A binder for this site on the ribosomal silencing factor RsfS, from the Bacteroidota/Chlorobiota group, faces two kinds of chemistry at once. Exposed aromatic and aliphatic side chains lie among several carboxylates and a lysine, so covering the oily surface also means approaching charges that are costly to strip of water.

Target sequence: MKPRSSKTLAINIAKIASEKLASTILILELKNVESAPADYFVICSTHSQPQTKSVFDEIYYQIKNLGITLPKIEGLDSLDWILLDYFDVVVHVMTEEARNFYKLEKLWSDAKFFTLDEENKPISFKRENLKKMFSAPTV

Starting nanobody: QVQLVESGGGLVQSGDSLRLSCTASGRSGRILIMGWYRQAPGKRRELVADILGDRLTRYADSVKGRFTISRDNTKDTVYLQMNSLKPEDTAVYYCNAFVARDLEEYWGKGTQVTVSS

Structure prediction before any mutation:
Amino acid sequence: MKPRSSKTLAINIAKIASEKLASTILILELKNVESAPADYFVICSTHSQPQTKSVFDEIYYQIKNLGITLPKIEGLDSLDWILLDYFDVVVHVMTEEARNFYKLEKLWSDAKFFTLDEENKPISFKRENLKKMFSAPTV
Amino acid sequence: QVQLVESGGGLVQSGDSLRLSCTASGRSGRILIMGWYRQAPGKRRELVADILGDRLTRYADSVKGRFTISRDNTKDTVYLQMNSLKPEDTAVYYCNAFVARDLEEYWGKGTQVTVSS
């Protein structure tokens, strides 16, 4: 079914990323953030450049098949950080290294944050818990 | 290896405008972020504005509504239009670029902006 809203599009994209085993999936609602360039960001992490490509390919394919206007794409030449700009929704598929280097969530700290629960449903996420997501031990 | 060359700095009076530009050369991949930082004497370098891709702009609160960042990707050039300048805007302004390939960040040498009252 074609998404009718930017929120539904963002959630669909996050679900696709989850199905492709992307990690640290966050949805940032920017509607009430002054001068924000979009309604939503969807941000997810990958463990490798090949996974980044795989996640990107699946998002691109599935969203195109829903009849959504094709996004502007940046970063295909490096695969460390691919941006899919659907105008109202901007998707960031990033290796863990790129994600930790830039910490986009920290730069947009006034956003409302959501993640997906075990049933791929959006649940609210408190910004102060971001440190737990990025500073967790590797053991 | 990317080199960044800033231009457009100078001495102006409060209320004046300036336009900074910065051109990147020597890149081997897409420059994902271009932007401007500034450092006043005795202060830490702080973000002024940056642009991710060709339209995803971000501004420091102190410059919102007065400064506009824009980018011409065909020339690898970023611009900062600075309107309604205040003495508090006095600083060295540094161009910054991020190339996502290998997570490489580059800095210009800086251009002085001085705003007298």

Numbering runs sequentially along each chain rather than by an antibody scheme. All structures here are computed, and outcomes come from assessing the modelled interface, not from measurement. Each candidate is made from the incumbent, the best design so far, and every edit is in the binder.

The first candidate is p.Arg55Lys + p.Leu56Ser + p.Phe98Trp. In CDR2, Arg55 forms a salt bridge with target Asp85 and hydrogen bonds to the target backbone at Pro37 and Phe87, while Leu56 lies against target Pro37 and Val90. Phe98, in CDR3, meets target Trp81 and Phe101. Predicted affinity is lower than for the starting design. No reliable pose emerges, so the cause is uncertain, though lysine probably cannot reproduce arginine's spread of hydrogen bonds.

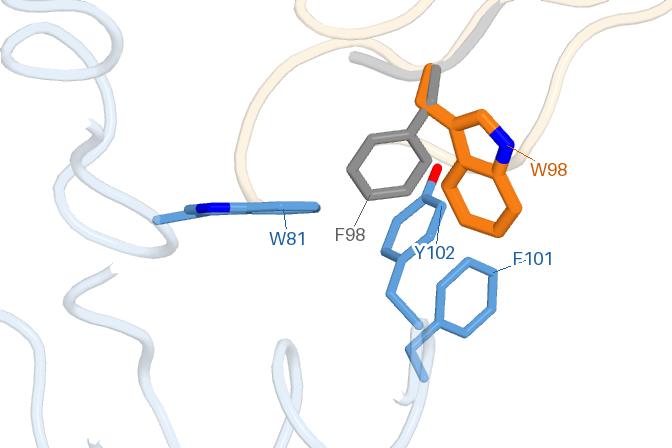
The p.Phe98Trp edit is overlaid on the starting pose, with the old side chain gray, the new one orange, and target Trp81, Phe101 and Tyr102 blue. Throughout, dashed lines are the polar contacts of just the one model drawn; some don't hold up in repeat predictions, and the text doesn't count them.

In p.Arg30Tyr + p.Leu52Asn + p.Ala100Arg, each CDR changes. Arg30 (CDR1) pairs with target Glu74 and has a backbone hydrogen bond with target Asp77, Leu52 (CDR2) covers target Trp81 and Leu83, and Ala100 (CDR3) grazes target Ser78 and Asp80. The candidate scores below the starting design and cannot be placed with confidence. Losing a salt bridge or putting an amide on nonpolar surface could each contribute.

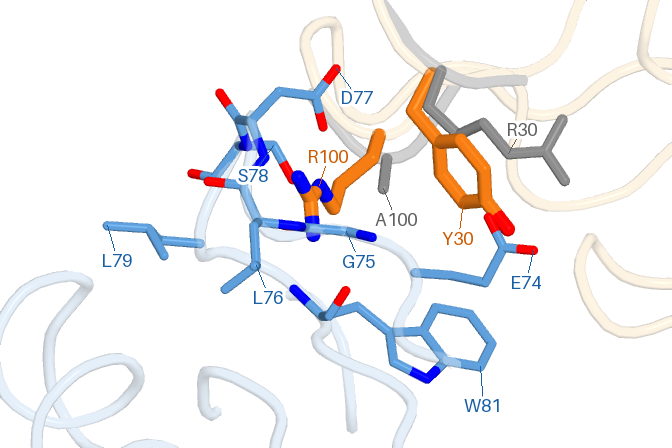
Overlay of p.Arg30Tyr + p.Ala100Arg on the starting pose, near target Glu74, Asp77, Ser78 and Trp81.

Next, p.Arg58Ile replaces a CDR2 arginine resting on target Leu107. The edit is predicted to strengthen binding and is carried forward. Ile58 contacts both Leu107 and Trp108 of the target, suggesting that this hydrophobic patch prefers an uncharged partner. Elsewhere, binder Asp54 no longer sits close to the like charge of target Glu74.

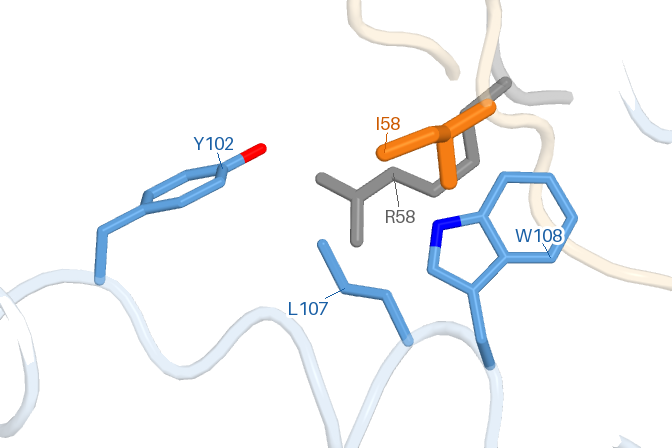
The p.Arg58Ile edit beside target Tyr102, Leu107 and Trp108.

The candidate p.Gly29Asn + p.Asp54Ser + p.Arg55Ile alters a CDR1 glycine that brushes target Asp77, along with two charged CDR2 residues. Asp54 pairs with target Lys72 while lying near target Asp85, the partner of Arg55. Predicted affinity is much lower. The pose is unresolved, plausibly because neither replacement can make a salt bridge.

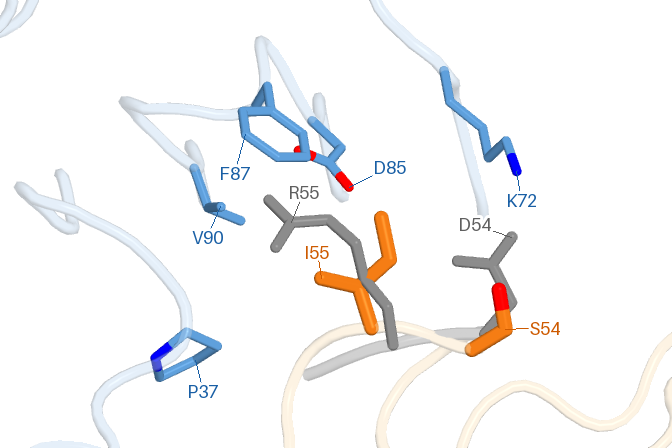
Overlay of p.Asp54Ser + p.Arg55Ile on the incumbent's pose, near target Pro37, Lys72, Asp85 and Phe87.

With p.Arg30Gln + p.Leu103Arg, the edits fall on the arginine paired with target Glu74 and a CDR3 leucine against target Asp80, Glu97 and Ala98. This scores below the incumbent, without a dependable pose. Arginine might seem suited to those nearby acids, but any benefit may be outweighed by removing the charge at position 30.

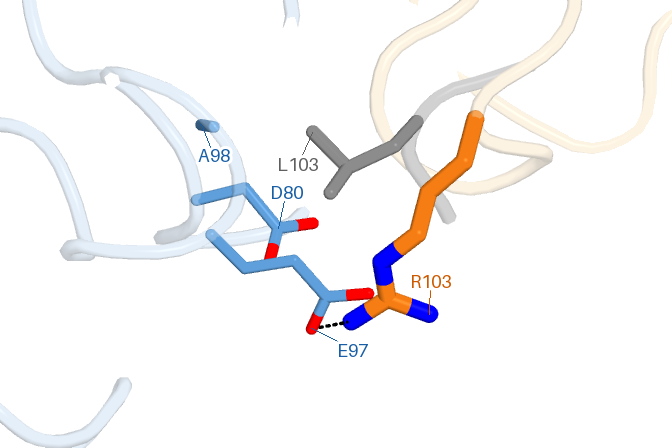
The p.Leu103Arg edit among target Asp80, Glu97 and Ala98.

Both edits in p.Asp54Glu + p.Ile58Tyr lie in CDR2, where Asp54 bridges to target Lys72 near target Asp85, and Ile58 covers target Leu107 and Trp108. Predicted affinity is much higher, and this becomes the incumbent. Glu54 keeps the salt bridge, clears target Asp85 and gains a backbone hydrogen bond with target Glu74, although it also approaches that residue's negative charge. Tyr58 has the same partners as isoleucine. Glutamate's longer reach and tyrosine's broader face may both help, but their contributions cannot be separated.

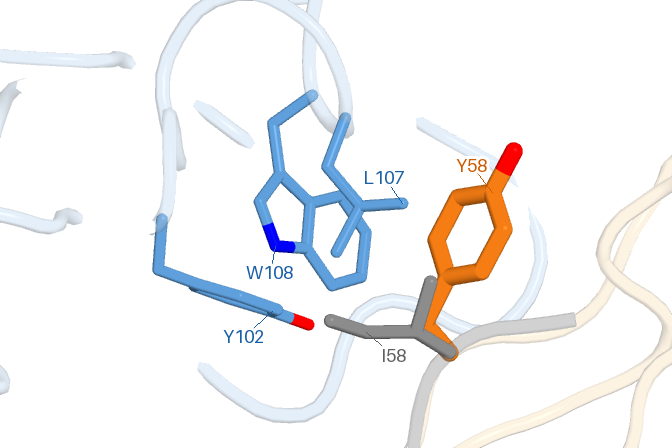
The p.Ile58Tyr edit beside target Tyr102, Leu107 and Trp108.

In p.Leu32Phe + p.Arg55Ala + p.Ala100Ser, the outgoing CDR1 leucine sits on target Trp81, the arginine bonds to target Pro37, Asp85 and Phe87, and the alanine skims target Asp80 and Trp81. The combination is predicted to weaken binding greatly. No trustworthy pose results; truncating Arg55 is a likely cause, though a larger ring at position 32 could also crowd the tryptophan.

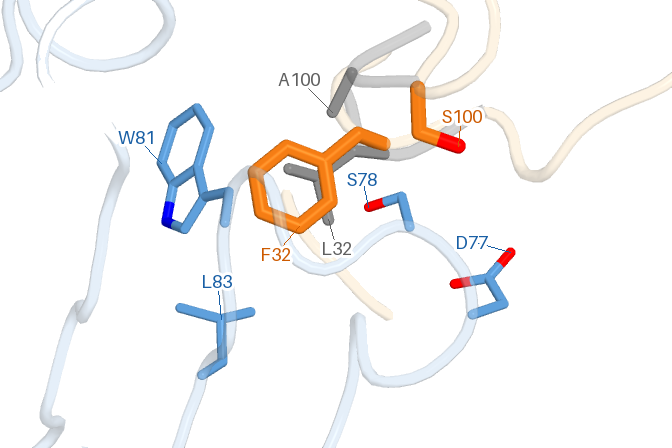
Overlay of p.Leu32Phe + p.Ala100Ser on the incumbent's pose, near target Asp77, Ser78, Trp81 and Leu83.

The single edit p.Leu103Ser shortens the side chain lying against target Glu97 and Ala98. Predicted affinity is essentially unchanged, and the incumbent keeps its leucine. Ser103 still touches target Glu97 but not Ala98, which suggests that leucine's extra bulk adds little here.

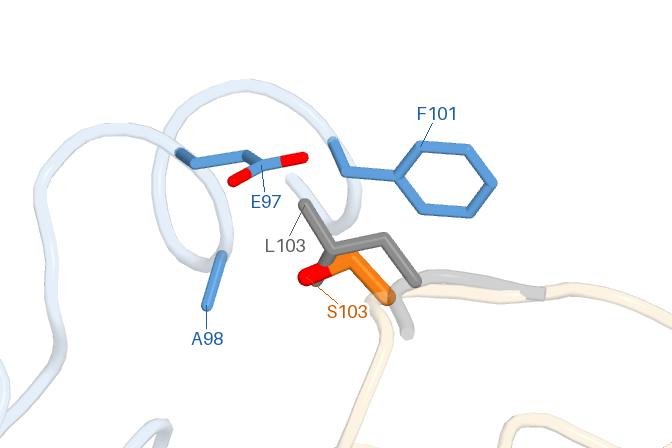
The p.Leu103Ser edit beside target Glu97, Ala98 and Phe101.

Next comes p.Leu56Pro + p.Ala100Asp + p.Leu103Ile. Leu56 nestles among target Pro37, Leu83 and Val90, Ala100 lightly touches target Asp80 and Trp81, and Leu103 meets target Glu97 and Ala98. The candidate scores far below the incumbent, and its placement is uncertain. Proline may distort CDR2, and the new aspartate may be repelled by target Asp80.

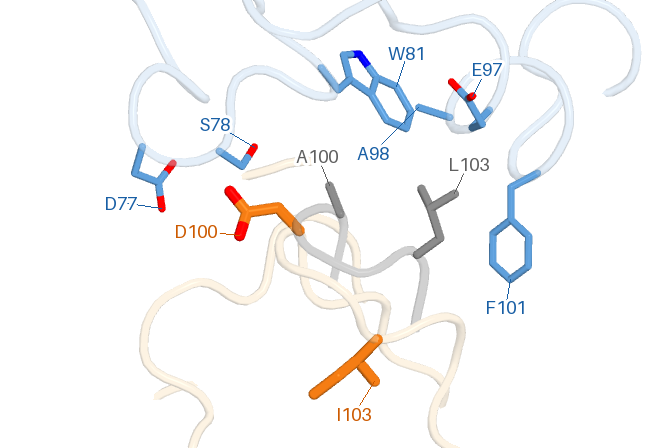
Overlay of p.Ala100Asp + p.Leu103Ile on the incumbent's pose, near target Asp77, Trp81, Glu97 and Ala98.

The pair p.Arg55Pro + p.Phe98Leu replaces the arginine bridging to target Asp85 and the ring against target Trp81 and Phe101. Predicted affinity is far lower, with no clear binding mode. Proline offers none of arginine's hydrogen bond donors and leucine has no aromatic face, so either edit could be responsible.

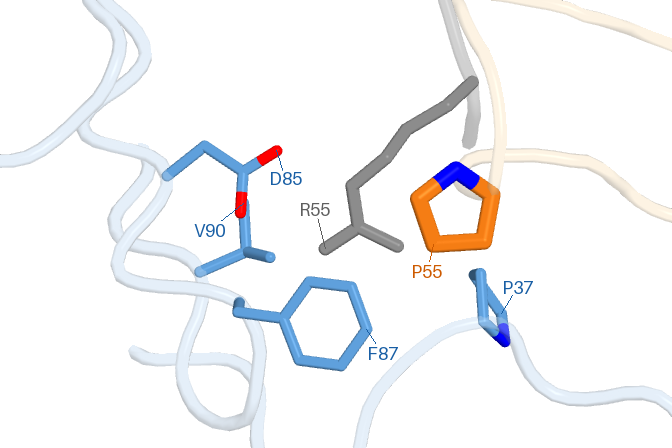
Overlay of p.Arg55Pro on the incumbent's pose, near target Pro37, Asp85, Phe87 and Val90.

In p.Leu52Ala + p.Gly53Ser + p.Leu103Ile, the original Leu52 contacts target Trp81 and Leu83, its neighbour Gly53 just reaches target Glu74, and Leu103 lies on target Glu97 and Ala98. These edits are predicted to weaken binding sharply, and the model settles on no firm pose. Since position 103 tolerates serine, suspicion falls more on lost packing at 52 or restricted backbone freedom at 53, although isoleucine is not tested alone.

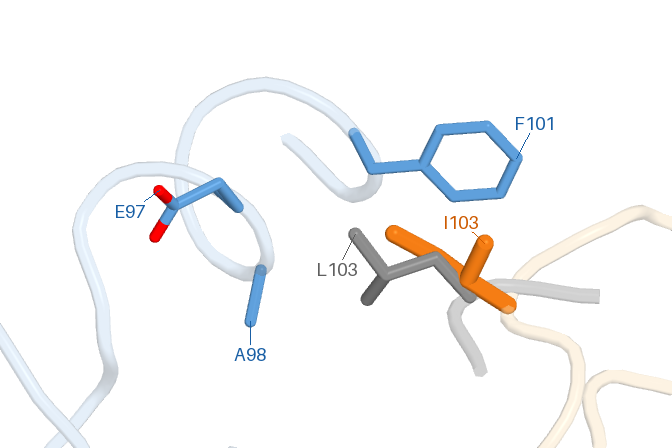
Overlay of p.Leu103Ile on the incumbent's pose, near target Glu97, Ala98 and Phe101.

Another candidate is p.Arg30Tyr + p.Arg55Asn + p.Phe98Ile. In this incumbent, Arg30 only brushes target Asp77, while Arg55 holds target Pro37, Asp85 and Phe87, and Phe98 meets target Trp81 and Phe101. It scores far below the incumbent. Its contacts cannot be read reliably, but a short, neutral asparagine is unlikely to replace Arg55's network, and isoleucine may fit the aromatic patch poorly.

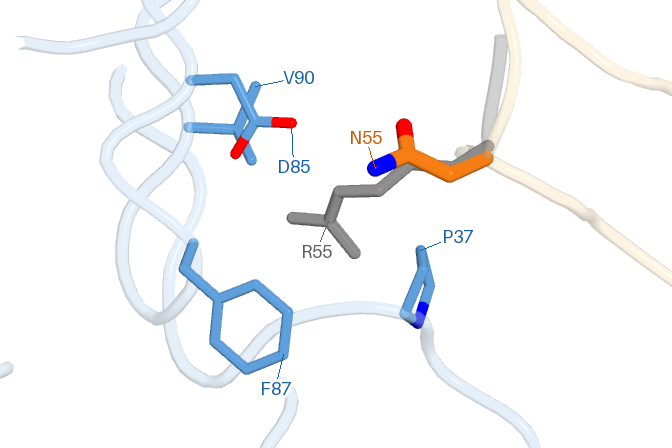
Overlay of p.Arg55Asn on the incumbent's pose, near target Pro37, Asp85, Phe87 and Val90.

The edits p.Ile33Thr + p.Gly53His + p.Glu54Leu affect a CDR1 isoleucine on target Trp81 and Tyr102, the glycine beside target Glu74, and the glutamate paired with target Lys72. Predicted affinity is much lower, and no convincing pose is found. Reduced hydrophobic contact, crowding in CDR2 and the missing salt bridge are all possible causes.

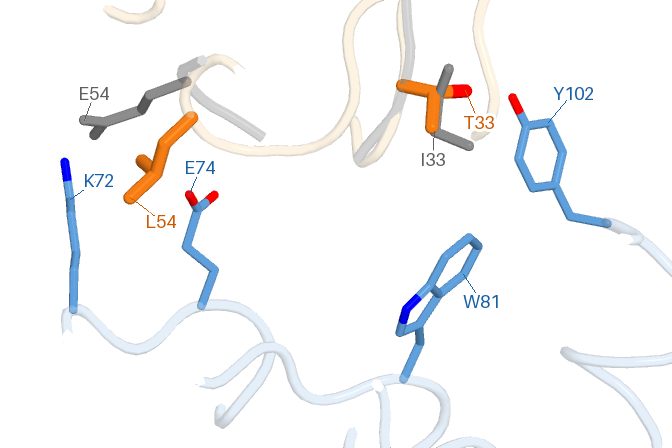
Overlay of p.Ile33Thr + p.Glu54Leu on the incumbent's pose, near target Lys72, Glu74, Trp81 and Tyr102.

With p.Leu52Tyr + p.Leu103His, rings replace one leucine on target Trp81 and Leu83 and another on target Glu97 and Ala98. The pair is predicted to weaken binding substantially. Without a secure pose the reason is conjectural, but tyrosine may be too large for the space Leu52 fills.

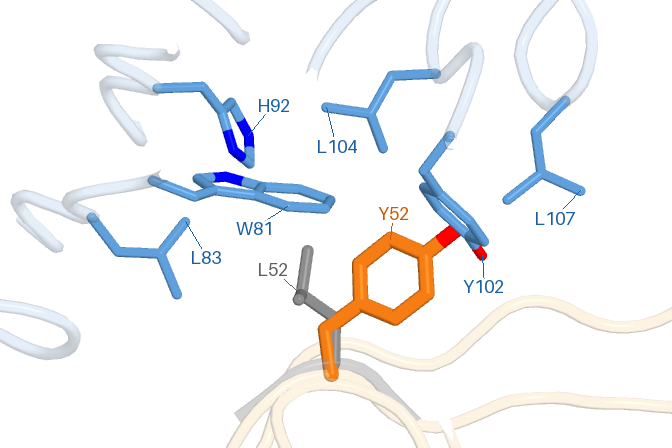
Overlay of p.Leu52Tyr on the incumbent's pose, near target Trp81, Leu83, His92 and Tyr102.

The candidate p.Ser28Ile + p.Gly29Phe + p.Arg101Lys changes the rim of the interface. Ser28 and Gly29 in CDR1 have no persistent target contact, and Arg101 in CDR3 only skims target Asp77, Ser78 and Asp80. It scores above the incumbent, so all three edits are kept. Lys101 settles against target Ser78, Phe29 grazes target Asp77, and Ile28 still has no steady partner. Lysine may fit this target loop better, but these modest contacts do not clearly explain the gain.

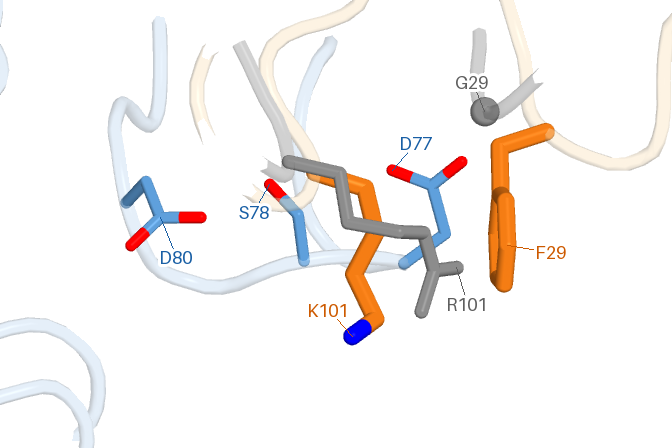
The edits p.Gly29Phe + p.Arg101Lys beside target Asp77, Ser78 and Asp80.

In p.Ile33Trp + p.Tyr58Ile, the outgoing isoleucine touches target Trp81 and Tyr102, and the tyrosine covers target Leu107 and Trp108. Predicted affinity is far lower, with no well-defined pose. Ile58 is compatible with an earlier modelled complex, so crowding by tryptophan at 33 seems the likelier cause, though losing Tyr58 may add to it.

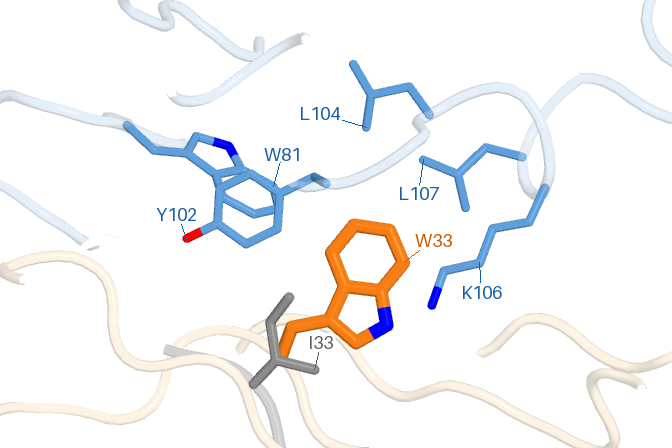
Overlay of p.Ile33Trp on the incumbent's pose, near target Trp81, Tyr102, Leu104 and Leu107.

Next is p.Arg30Asn + p.Leu32Ile + p.Thr57Leu. Here Arg30 has a salt bridge with target Glu74 and a backbone hydrogen bond with target Asp77, Leu32 rests on target Trp81, and Thr57 in CDR2 brushes target Ser35, Pro37 and Trp108. The candidate scores far below the incumbent. Asn30 hydrogen-bonds to target Asp77, but the salt bridge is gone; Ile32 stays on the tryptophan, and Leu57 makes only glancing contacts. Binder Lys64 and Lys101 also lose their packing against target Glu34 and Ser78, respectively. The lost charge pair and a subtle shift across the interface may both matter.

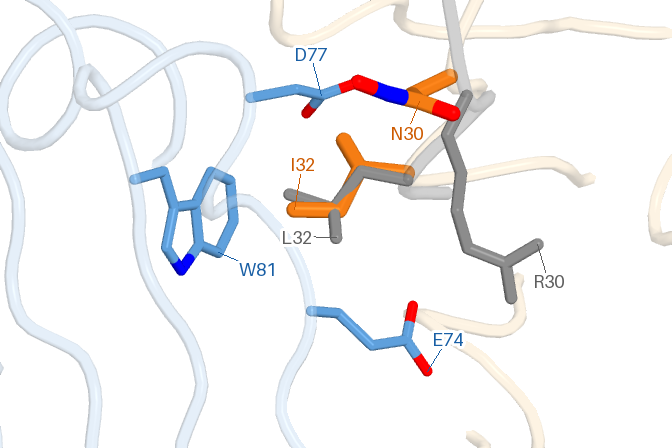
The edits p.Arg30Asn + p.Leu32Ile beside target Glu74, Asp77 and Trp81.

The best design overall carries p.Ser28Ile + p.Gly29Phe + p.Asp54Glu + p.Arg58Tyr + p.Arg101Lys. Its interface is modelled with confidence, and its predicted affinity is much higher than that of the starting nanobody.

Its sequence: QVQLVESGGGLVQSGDSLRLSCTASGRIFRILIMGWYRQAPGKRRELVADILGERLTYYADSVKGRFTISRDNTKDTVYLQMNSLKPEDTAVYYCNAFVAKDLEEYWGKGTQVTVSS

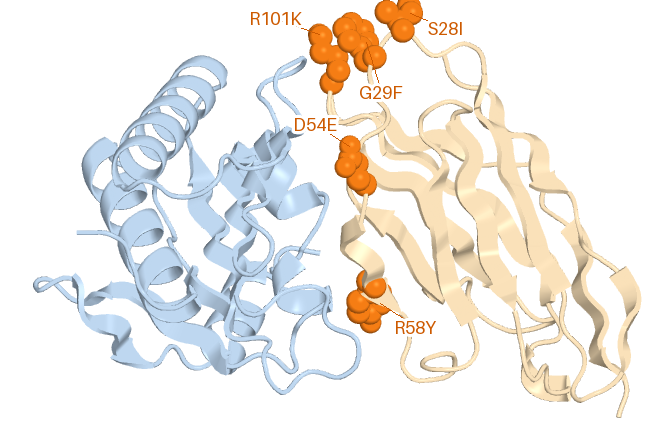
The whole final complex, with the target pale blue, the binder pale orange and the side chains that differ from the start as orange spheres.

The predictions favor a binder that surrounds target Trp81 with closely fitted nonpolar side chains: aliphatic Leu32, Ile33 and Leu52, and aromatic Phe98. Binder Leu56 extends this cover over target Pro37, Leu83 and Val90. At position 58, facing target Leu107 and Trp108, isoleucine scores above arginine, and the best design uses tyrosine.

Around that core, the predictions favor complementary charges: binder Arg30 for target Glu74, binder Glu54 for target Lys72, and binder Arg55 for target Asp85 and the nearby backbone. Every candidate that replaces Arg30 or Arg55 has lower predicted affinity, although each carries other edits too. The models likewise argue against removing the acid at 54, introducing proline into CDR2, or markedly changing size or polarity at 33 and 52, again on the evidence of combined edits. There appears to be more freedom at the rim, where binder positions 28, 29 and 101 accept a joint change and 103 tolerates serine.